# Nanobody substitutions against an AbrB family transcriptional regulator from Thermococcaceae

Target: MTTSEARVVEPLAKFHAKVYVKGRIRIINNEREFLGLTDGDIVKLIIRTLDEEKKPIARAYFEGMLVSGGNVTIPKDLIQKLNIKKGDMVEVLLVGYTKLNEIIPKEHYRLLKQFKYGKFKLITADEEKQLLESITSILY

Starting nanobody (numbered sequentially, like the target): EVQLVESGGGLVQAGESLRLSCAASGSIASADFVGWYRQPPGKQREGVAAIKKNGWRMYAESVKGRFAISKANAKNTVYLQMNSLRPEDTAVYYCKVLEGDDDYWGQGTQVTVSS

In silico complex, binder last:
Amino acid sequence: MTTSEARVVEPLAKFHAKVYVKGRIRIINNEREFLGLTDGDIVKLIIRTLDEEKKPIARAYFEGMLVSGGNVTIPKDLIQKLNIKKGDMVEVLLVGYTKLNEIIPKEHYRLLKQFKYGKFKLITADEEKQLLESITSILY
Amino acid sequence: EVQLVESGGGLVQAGESLRLSCAASGSIASADFVGWYRQPPGKQREGVAAIKKNGWRMYAESVKGRFAISKANAKNTVYLQMNSLRPEDTAVYYCKVLEGDDDYWGQGTQVTVSS
């Protein structure tokens, strides 16, 4: 039995999300409570658009702030670039977060503006794997 | 109603491993969420590792890569393999099952990691 020694390339959480008005997606309550996430926290996300067979078409990395009960907004330019529409299902990978109490208030305001206005990176499957590997620092 | 009994806790030295078990009195195959939480001394209970109904796993950032969750539906048992233990992992570990709107919790098992 060697399962504990196997390298696991997984996000902190993975879920499907329906895209709401203005590109909002929601991390559901039980997952937020598990992770200790509250409004004001910064989440680091990979989003995957899906085909009819639920296979990834495109991948992007972005960061955003949780607001209004666990909602985060997909950057407007990313929505346009990937042709994401209201009602679409996307696959979301949580790769990291920064707690509100770890952010200087002045920095928080600046970051909020930054995330709202569109920073993202389109990524390949290989880049996604590398990013996921970086969050699973291996000690064995 | 589902009753949960944790076992496998104890005192270990840093760097060692432990395996926790959580035996459920009923089926966990259809549970929306099964997993482990811990409460470190003087701190609030926090999530550690979980398995969702569709088999996708969740991990706290602090344990990712060191801990592994699994379940055996035929045995109604959830496991937590804890490797490379650190003093910061000292806590009471609780098993949780979420089914519908109902949370079921075990009584907890103590894990103490000495330097």

All structures and binding outcomes here are computed predictions, not measurements.

## CDR1 and CDR2 at the target's strand and helix

The first mutant, p.Trp56Lys, replaces a CDR2 tryptophan that lies against the target's strand residues Lys14, Phe15, His16 and Glu91. It is expected to reduce affinity sharply, and no reliable complex emerges. Lysine could in principle pair with Glu91, but it probably cannot replace a broad ring covering several side chains.

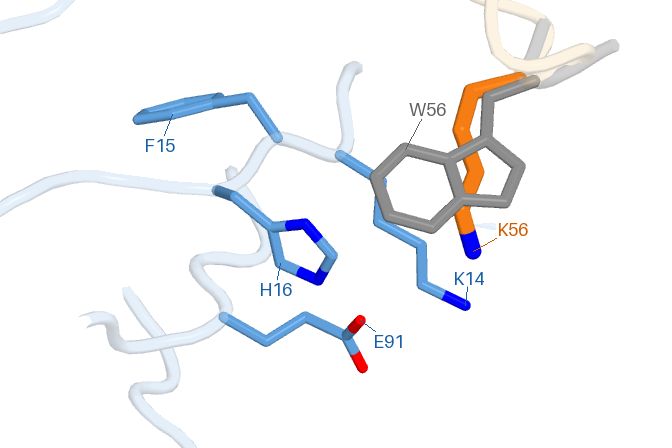
The p.Trp56Lys mutant is overlaid on the parent's pose near target Lys14, Phe15, His16 and Glu91, with the old side chain gray, the new one orange and target residues blue. These views use one predicted model apiece and draw its polar contacts as dashes; the text counts only contacts that most of the models share.

In p.Ala50Ser/p.Trp56Phe, the same tryptophan changes along with a CDR2 alanine that touches Phe34 in a target helix. A large reduction in affinity is expected, with the binding position left uncertain. The smaller ring may cover too little of the strand, or serine may be too polar beside Phe34.

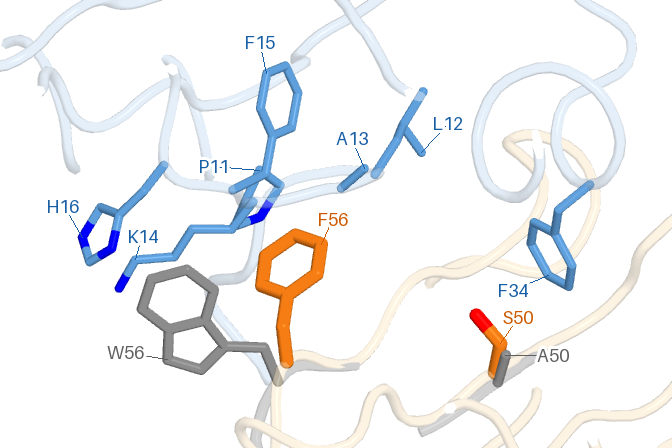
Here p.Ala50Ser/p.Trp56Phe is overlaid on the parent's pose beside target Pro11 to His16 and Phe34.

The mutant p.Phe33Ser/p.Ala50Phe alters a CDR1 residue and a CDR2 residue that both contact target Phe34. Expected affinity falls steeply, and the nanobody cannot be placed with confidence. Moving the ring from position 33 to 50 may remove a useful contact, crowd Phe34, or both.

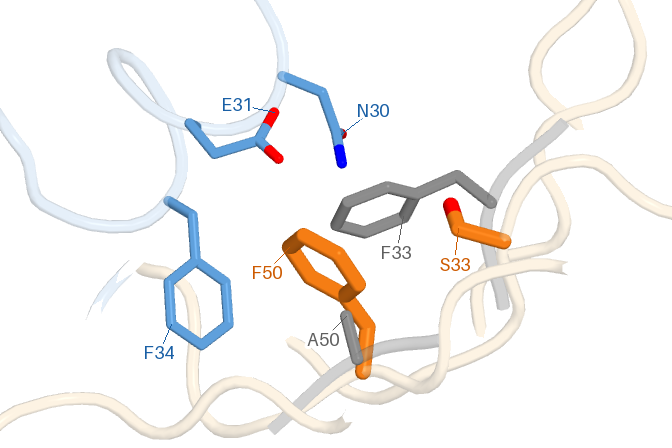
The p.Phe33Ser/p.Ala50Phe substitutions appear with target Asn30, Glu31 and Phe34.

Next, p.Met58Val changes a CDR2 methionine that touches both the target's strand, at Ala13, and its helix, at Glu31, Phe34 and Leu35. This is expected to reduce affinity greatly and yields no dependable pose. Valine is also hydrophobic, but its short, branched side chain probably cannot fill the space between the two elements.

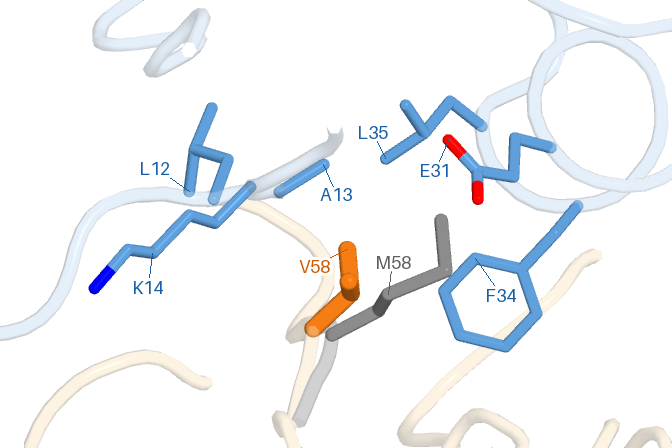
The p.Met58Val mutant is overlaid on the parent's pose among target Leu12, Ala13, Lys14, Glu31, Phe34 and Leu35.

With p.Phe33Trp/p.Ala50Tyr, the CDR1 and CDR2 neighbors of target Phe34 both grow larger. The pair is expected to reduce affinity severely, and the docking is unresolved. Crowding around Phe34 is plausible, although either substitution could be responsible.

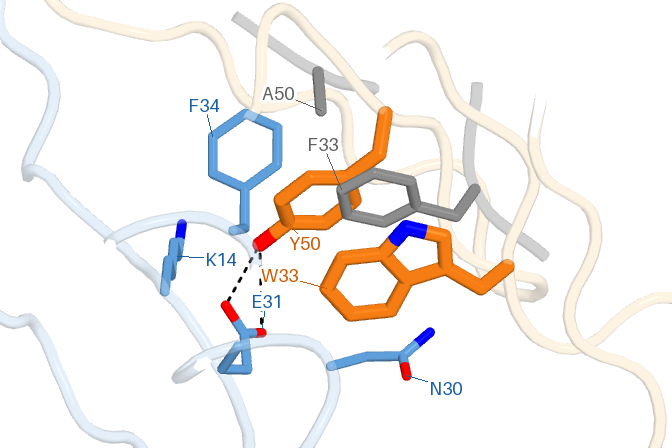
Target Lys14, Asn30, Glu31 and Phe34 are drawn with p.Phe33Trp/p.Ala50Tyr.

## CDR2 along target residues 10 to 12, and CDR3 at Asn30

The mutant p.Arg57Gly/p.Tyr59Asn replaces an arginine that forms a salt bridge with target Glu10 and a tyrosine whose backbone hydrogen-bonds to that of target Leu12. Much lower affinity is expected, and no trustworthy arrangement is found. Glycine cannot form the salt bridge and may loosen CDR2, while asparagine gives up the ring. Their effects cannot be separated.

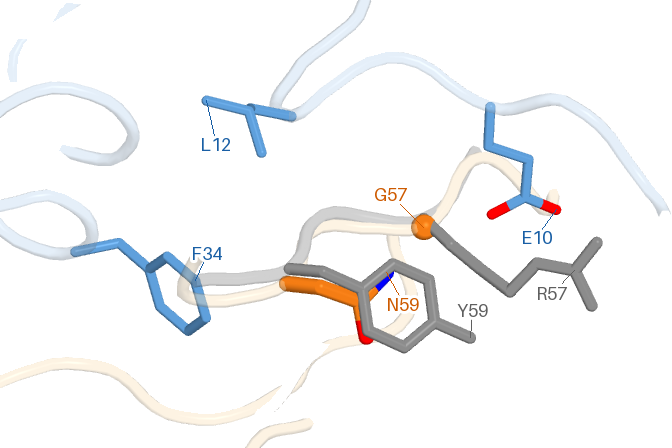
The p.Arg57Gly/p.Tyr59Asn substitutions are shown with target Glu10, Leu12 and Phe34.

In p.Tyr59Phe/p.Leu98Tyr, the tyrosine bonded to Leu12 loses its hydroxyl, and a CDR3 leucine resting against target Asn30 becomes aromatic. This mutant is expected to enhance affinity and becomes the parent sequence. Phe59 keeps the backbone bond and now lies against Glu10, framework Lys64 gains contact with target Pro11, and Tyr98 only grazes Asn30. A closer fit along the Glu10 loop may explain the gain, but neither substitution is isolated.

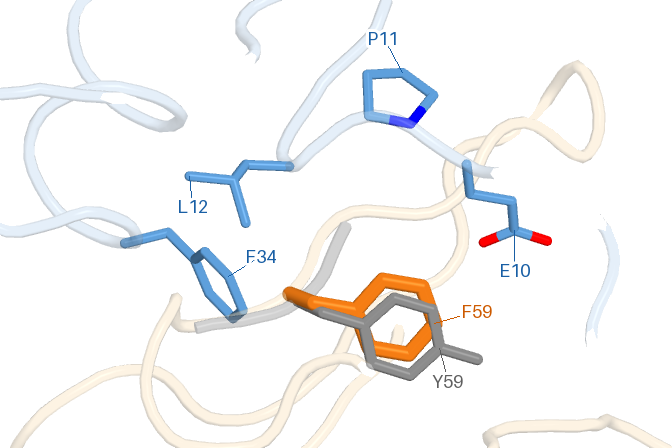
The p.Tyr59Phe substitution is shown beside target Glu10, Pro11, Leu12 and Phe34.

On this parent, p.Phe59Trp enlarges the ring that touches Glu10, at the position bonded to the Leu12 backbone. It is expected to enhance affinity further and is carried forward. Trp59 retains the backbone bond, rests against Leu12 and hydrogen-bonds to Glu10, although binder Phe33 loses contact with target Phe34. Tryptophan probably suits this site because it combines a wide nonpolar face with a ring NH that can donate to a carboxylate.

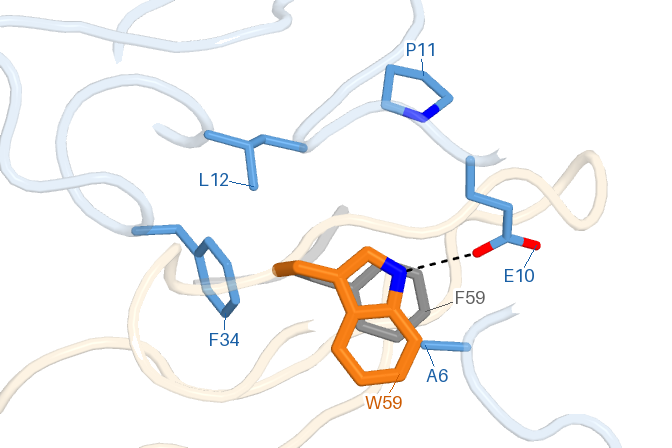
Target Ala6, Glu10, Pro11, Leu12 and Phe34 are drawn around p.Phe59Trp.

The mutant p.Arg57Ile/p.Tyr98Ala changes the arginine paired with Glu10 and the tyrosine that, in the current parent sequence, sits against Asn30. It is expected to reduce affinity substantially. Ile57 merely brushes target Leu12 and Ala13, Ala98 makes no lasting contact, and Trp59 loses its bond to Glu10, while Phe33 returns to target Phe34. Losing both polar links to Glu10 is a likely cause, though the shorter residue at 98 may contribute.

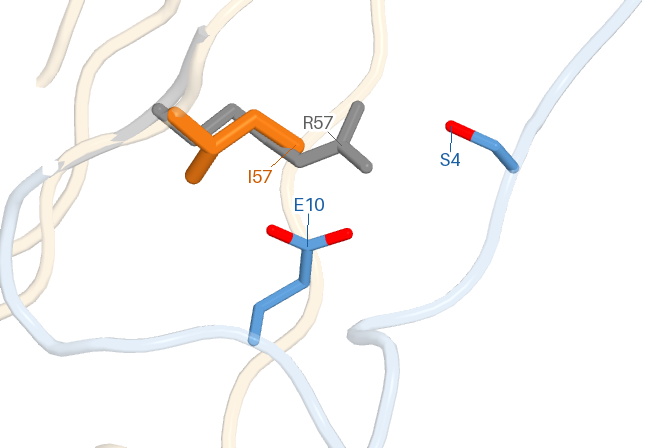
The p.Arg57Ile substitution appears with target Ser4 and Glu10.

## The charged residues of CDR2

The substitution p.Lys52Arg keeps the charge of a lysine that hydrogen-bonds to the backbone of target Lys14 and forms a salt bridge with target Glu31. A large drop in affinity is expected. Arg52 keeps the salt bridge but not the backbone bond. Binder Lys64 also leaves Pro11, and Phe33 regains Phe34. Charge alone seems insufficient, perhaps because lysine's compact amino group can reach both partners where the broader guanidinium cannot.

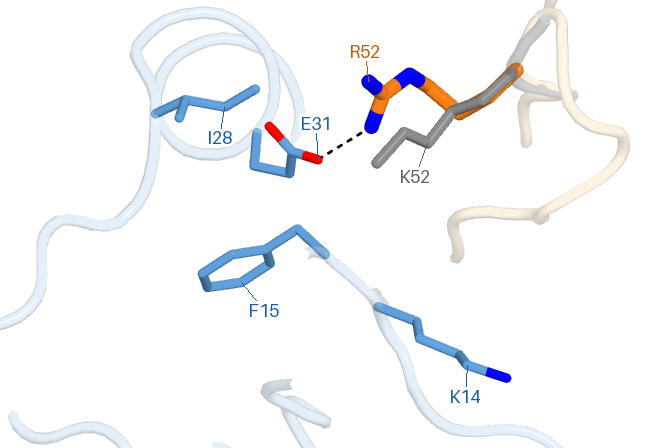
The p.Lys52Arg substitution is shown with target Lys14, Phe15, Ile28 and Glu31.

In p.Ala29Ser/p.Lys52Glu, the same lysine changes together with a CDR1 alanine that has no stable target contact. Affinity is expected to be far lower, with no convincing complex. Glu52 is the likelier cause, since it would face the like charge of Glu31 and could not donate a bond to the Lys14 backbone.

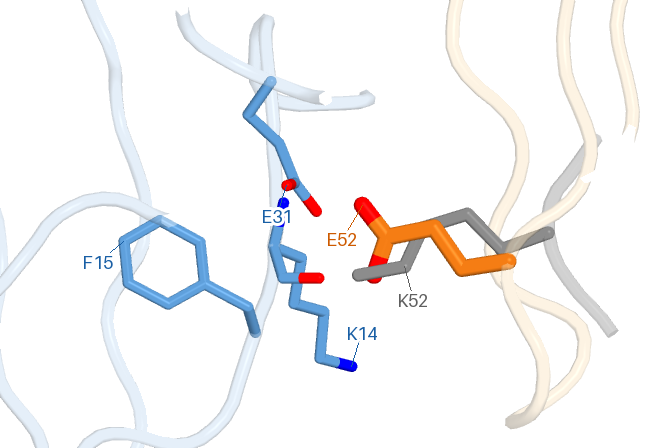
Target Lys14, Phe15 and Glu31 accompany p.Lys52Glu.

The mutant p.Trp56Met/p.Arg57Glu replaces the ring covering the target's strand and the arginine paired with Glu10. It is expected to reduce affinity heavily, and its placement is unreliable. Methionine lacks the flat surface of tryptophan, and glutamate could repel Glu10, so either might account for the loss.

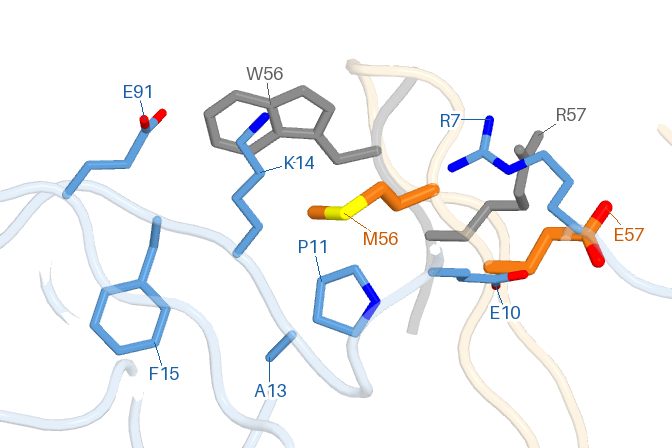
The p.Trp56Met/p.Arg57Glu substitutions appear with target Arg7, Glu10, Pro11, Ala13, Lys14, Phe15 and Glu91.

## Contacts around target Asn30, Leu12 and Phe34

The substitution p.Tyr98Met changes the CDR3 ring that lies against target Asn30. Expected affinity is essentially unchanged, and the parent keeps Tyr98. Met98 also touches Asn30. Elsewhere, Phe33 and Met58 regain target Phe34 and Leu35, respectively, while Trp59 no longer rests against Leu12. The Asn30 contact apparently does not require a ring.

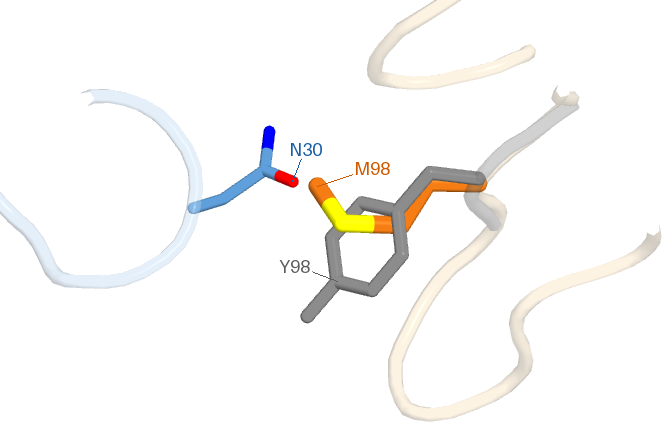
The p.Tyr98Met substitution is drawn beside target Asn30.

With p.Trp59Val, a small branched residue replaces the tryptophan that hydrogen-bonds to Glu10 and both touches and bonds to Leu12. This is expected to reduce affinity considerably. Val59 keeps both interactions with Leu12, but the Glu10 bond disappears, as does the contact of Lys64 with Pro11. Since phenylalanine serves here without that bond, the loss probably reflects the missing aromatic bulk as well.

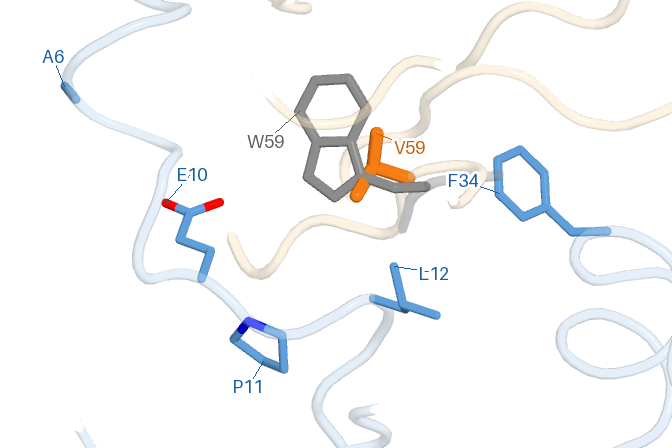
The p.Trp59Val substitution is shown with target Ala6, Glu10, Pro11, Leu12 and Phe34.

Taken alone, p.Phe33Ser removes a CDR1 ring that now leans on target Asn30. No appreciable change in affinity is expected, and Phe33 is retained. Ser33 hardly reaches Asn30, but binder Lys96 gains a hydrogen bond to it. Binder Asp103 approaches the like-charged target Glu33, binder Tyr37 loses its bond to that glutamate, and Lys64 leaves Pro11. These shifts may offset one another. The tolerance points to Phe50 as the problem in p.Phe33Ser/p.Ala50Phe, although that mutant has a different parent.

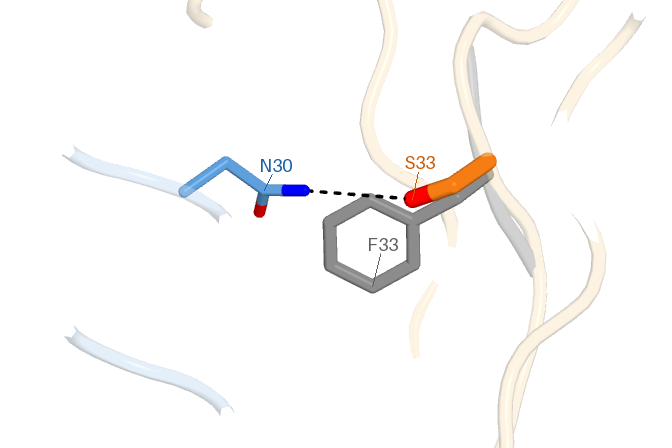
Target Asn30 is drawn with p.Phe33Ser.

The mutant p.Met58Trp/p.Trp59Gln changes the methionine touching target Ala13, Glu31 and Phe34 and the tryptophan engaging Glu10 and Leu12. A major reduction in affinity is expected, and no pose is well supported. Trp58 may be too bulky between strand and helix, while Gln59 lacks a ring. The blame cannot be assigned to either alone.

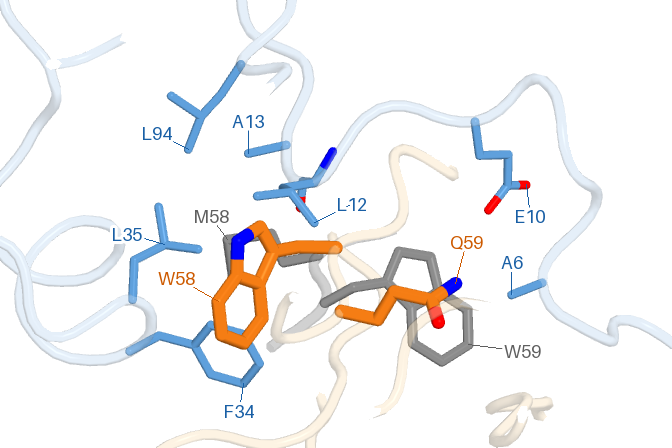
Here p.Met58Trp/p.Trp59Gln is overlaid on the parent's pose near target Ala6, Glu10, Leu12, Ala13, Phe34, Leu35 and Leu94.

The single substitution p.Ala50Tyr replaces the alanine touching target Phe34. It is expected to reduce affinity strongly, leaving the complex poorly defined. The ring probably occupies space that Phe34 needs, which could also explain the earlier mutants with an aromatic residue at 50.

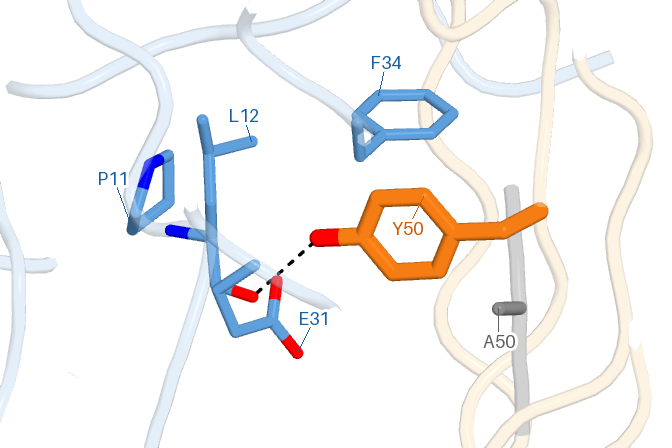
The p.Ala50Tyr substitution appears with target Pro11, Leu12, Glu31 and Phe34.

## The interface as a whole

The best design carries p.Tyr59Trp/p.Leu98Tyr relative to the start. Its interface is predicted with confidence, and its expected affinity is greatly enhanced.

Final sequence: EVQLVESGGGLVQAGESLRLSCAASGSIASADFVGWYRQPPGKQREGVAAIKKNGWRMWAESVKGRFAISKANAKNTVYLQMNSLRPEDTAVYYCKVYEGDDDYWGQGTQVTVSS

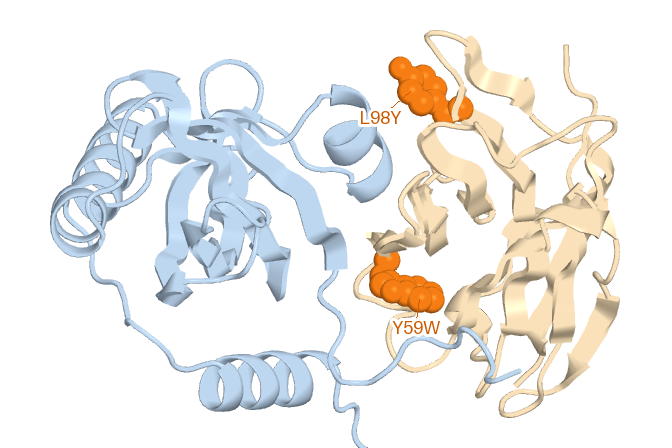
The whole final complex shows the target in pale blue, the binder in pale orange and the side chains that differ from the start as orange spheres.

The predictions favor a binder whose CDR2 carries the interface. Lysine at 52 links the target's Lys14 backbone and Glu31, tryptophan at 56 covers the strand around Phe15, and flexible methionine at 58 spans strand and helix. Position 59 favors an aromatic residue, best of all tryptophan, which engages both Glu10 and Leu12. Position 50 favors a small side chain, alanine, against Phe34. Arginine at 57 appears useful for pairing with Glu10, although it is never changed alone.

Around this core, the binder's framework contributes Tyr37 and Gly47 at target Phe34, Glu61 and Lys64 at Leu12, and Gly65 at Tyr140, while Lys96 in CDR3 pairs with target Glu33. None of these binder positions is tested. Positions 33 and 98, near target Asn30, are more permissive, accepting serine and methionine, respectively.

The predictions argue against bulk at 50, valine at 58 or 59, and even arginine in place of Lys52. Giving up the tryptophan at 56 fares poorly in every mutant tried, and acidic residues facing target Glu10 or Glu31 are probably best avoided.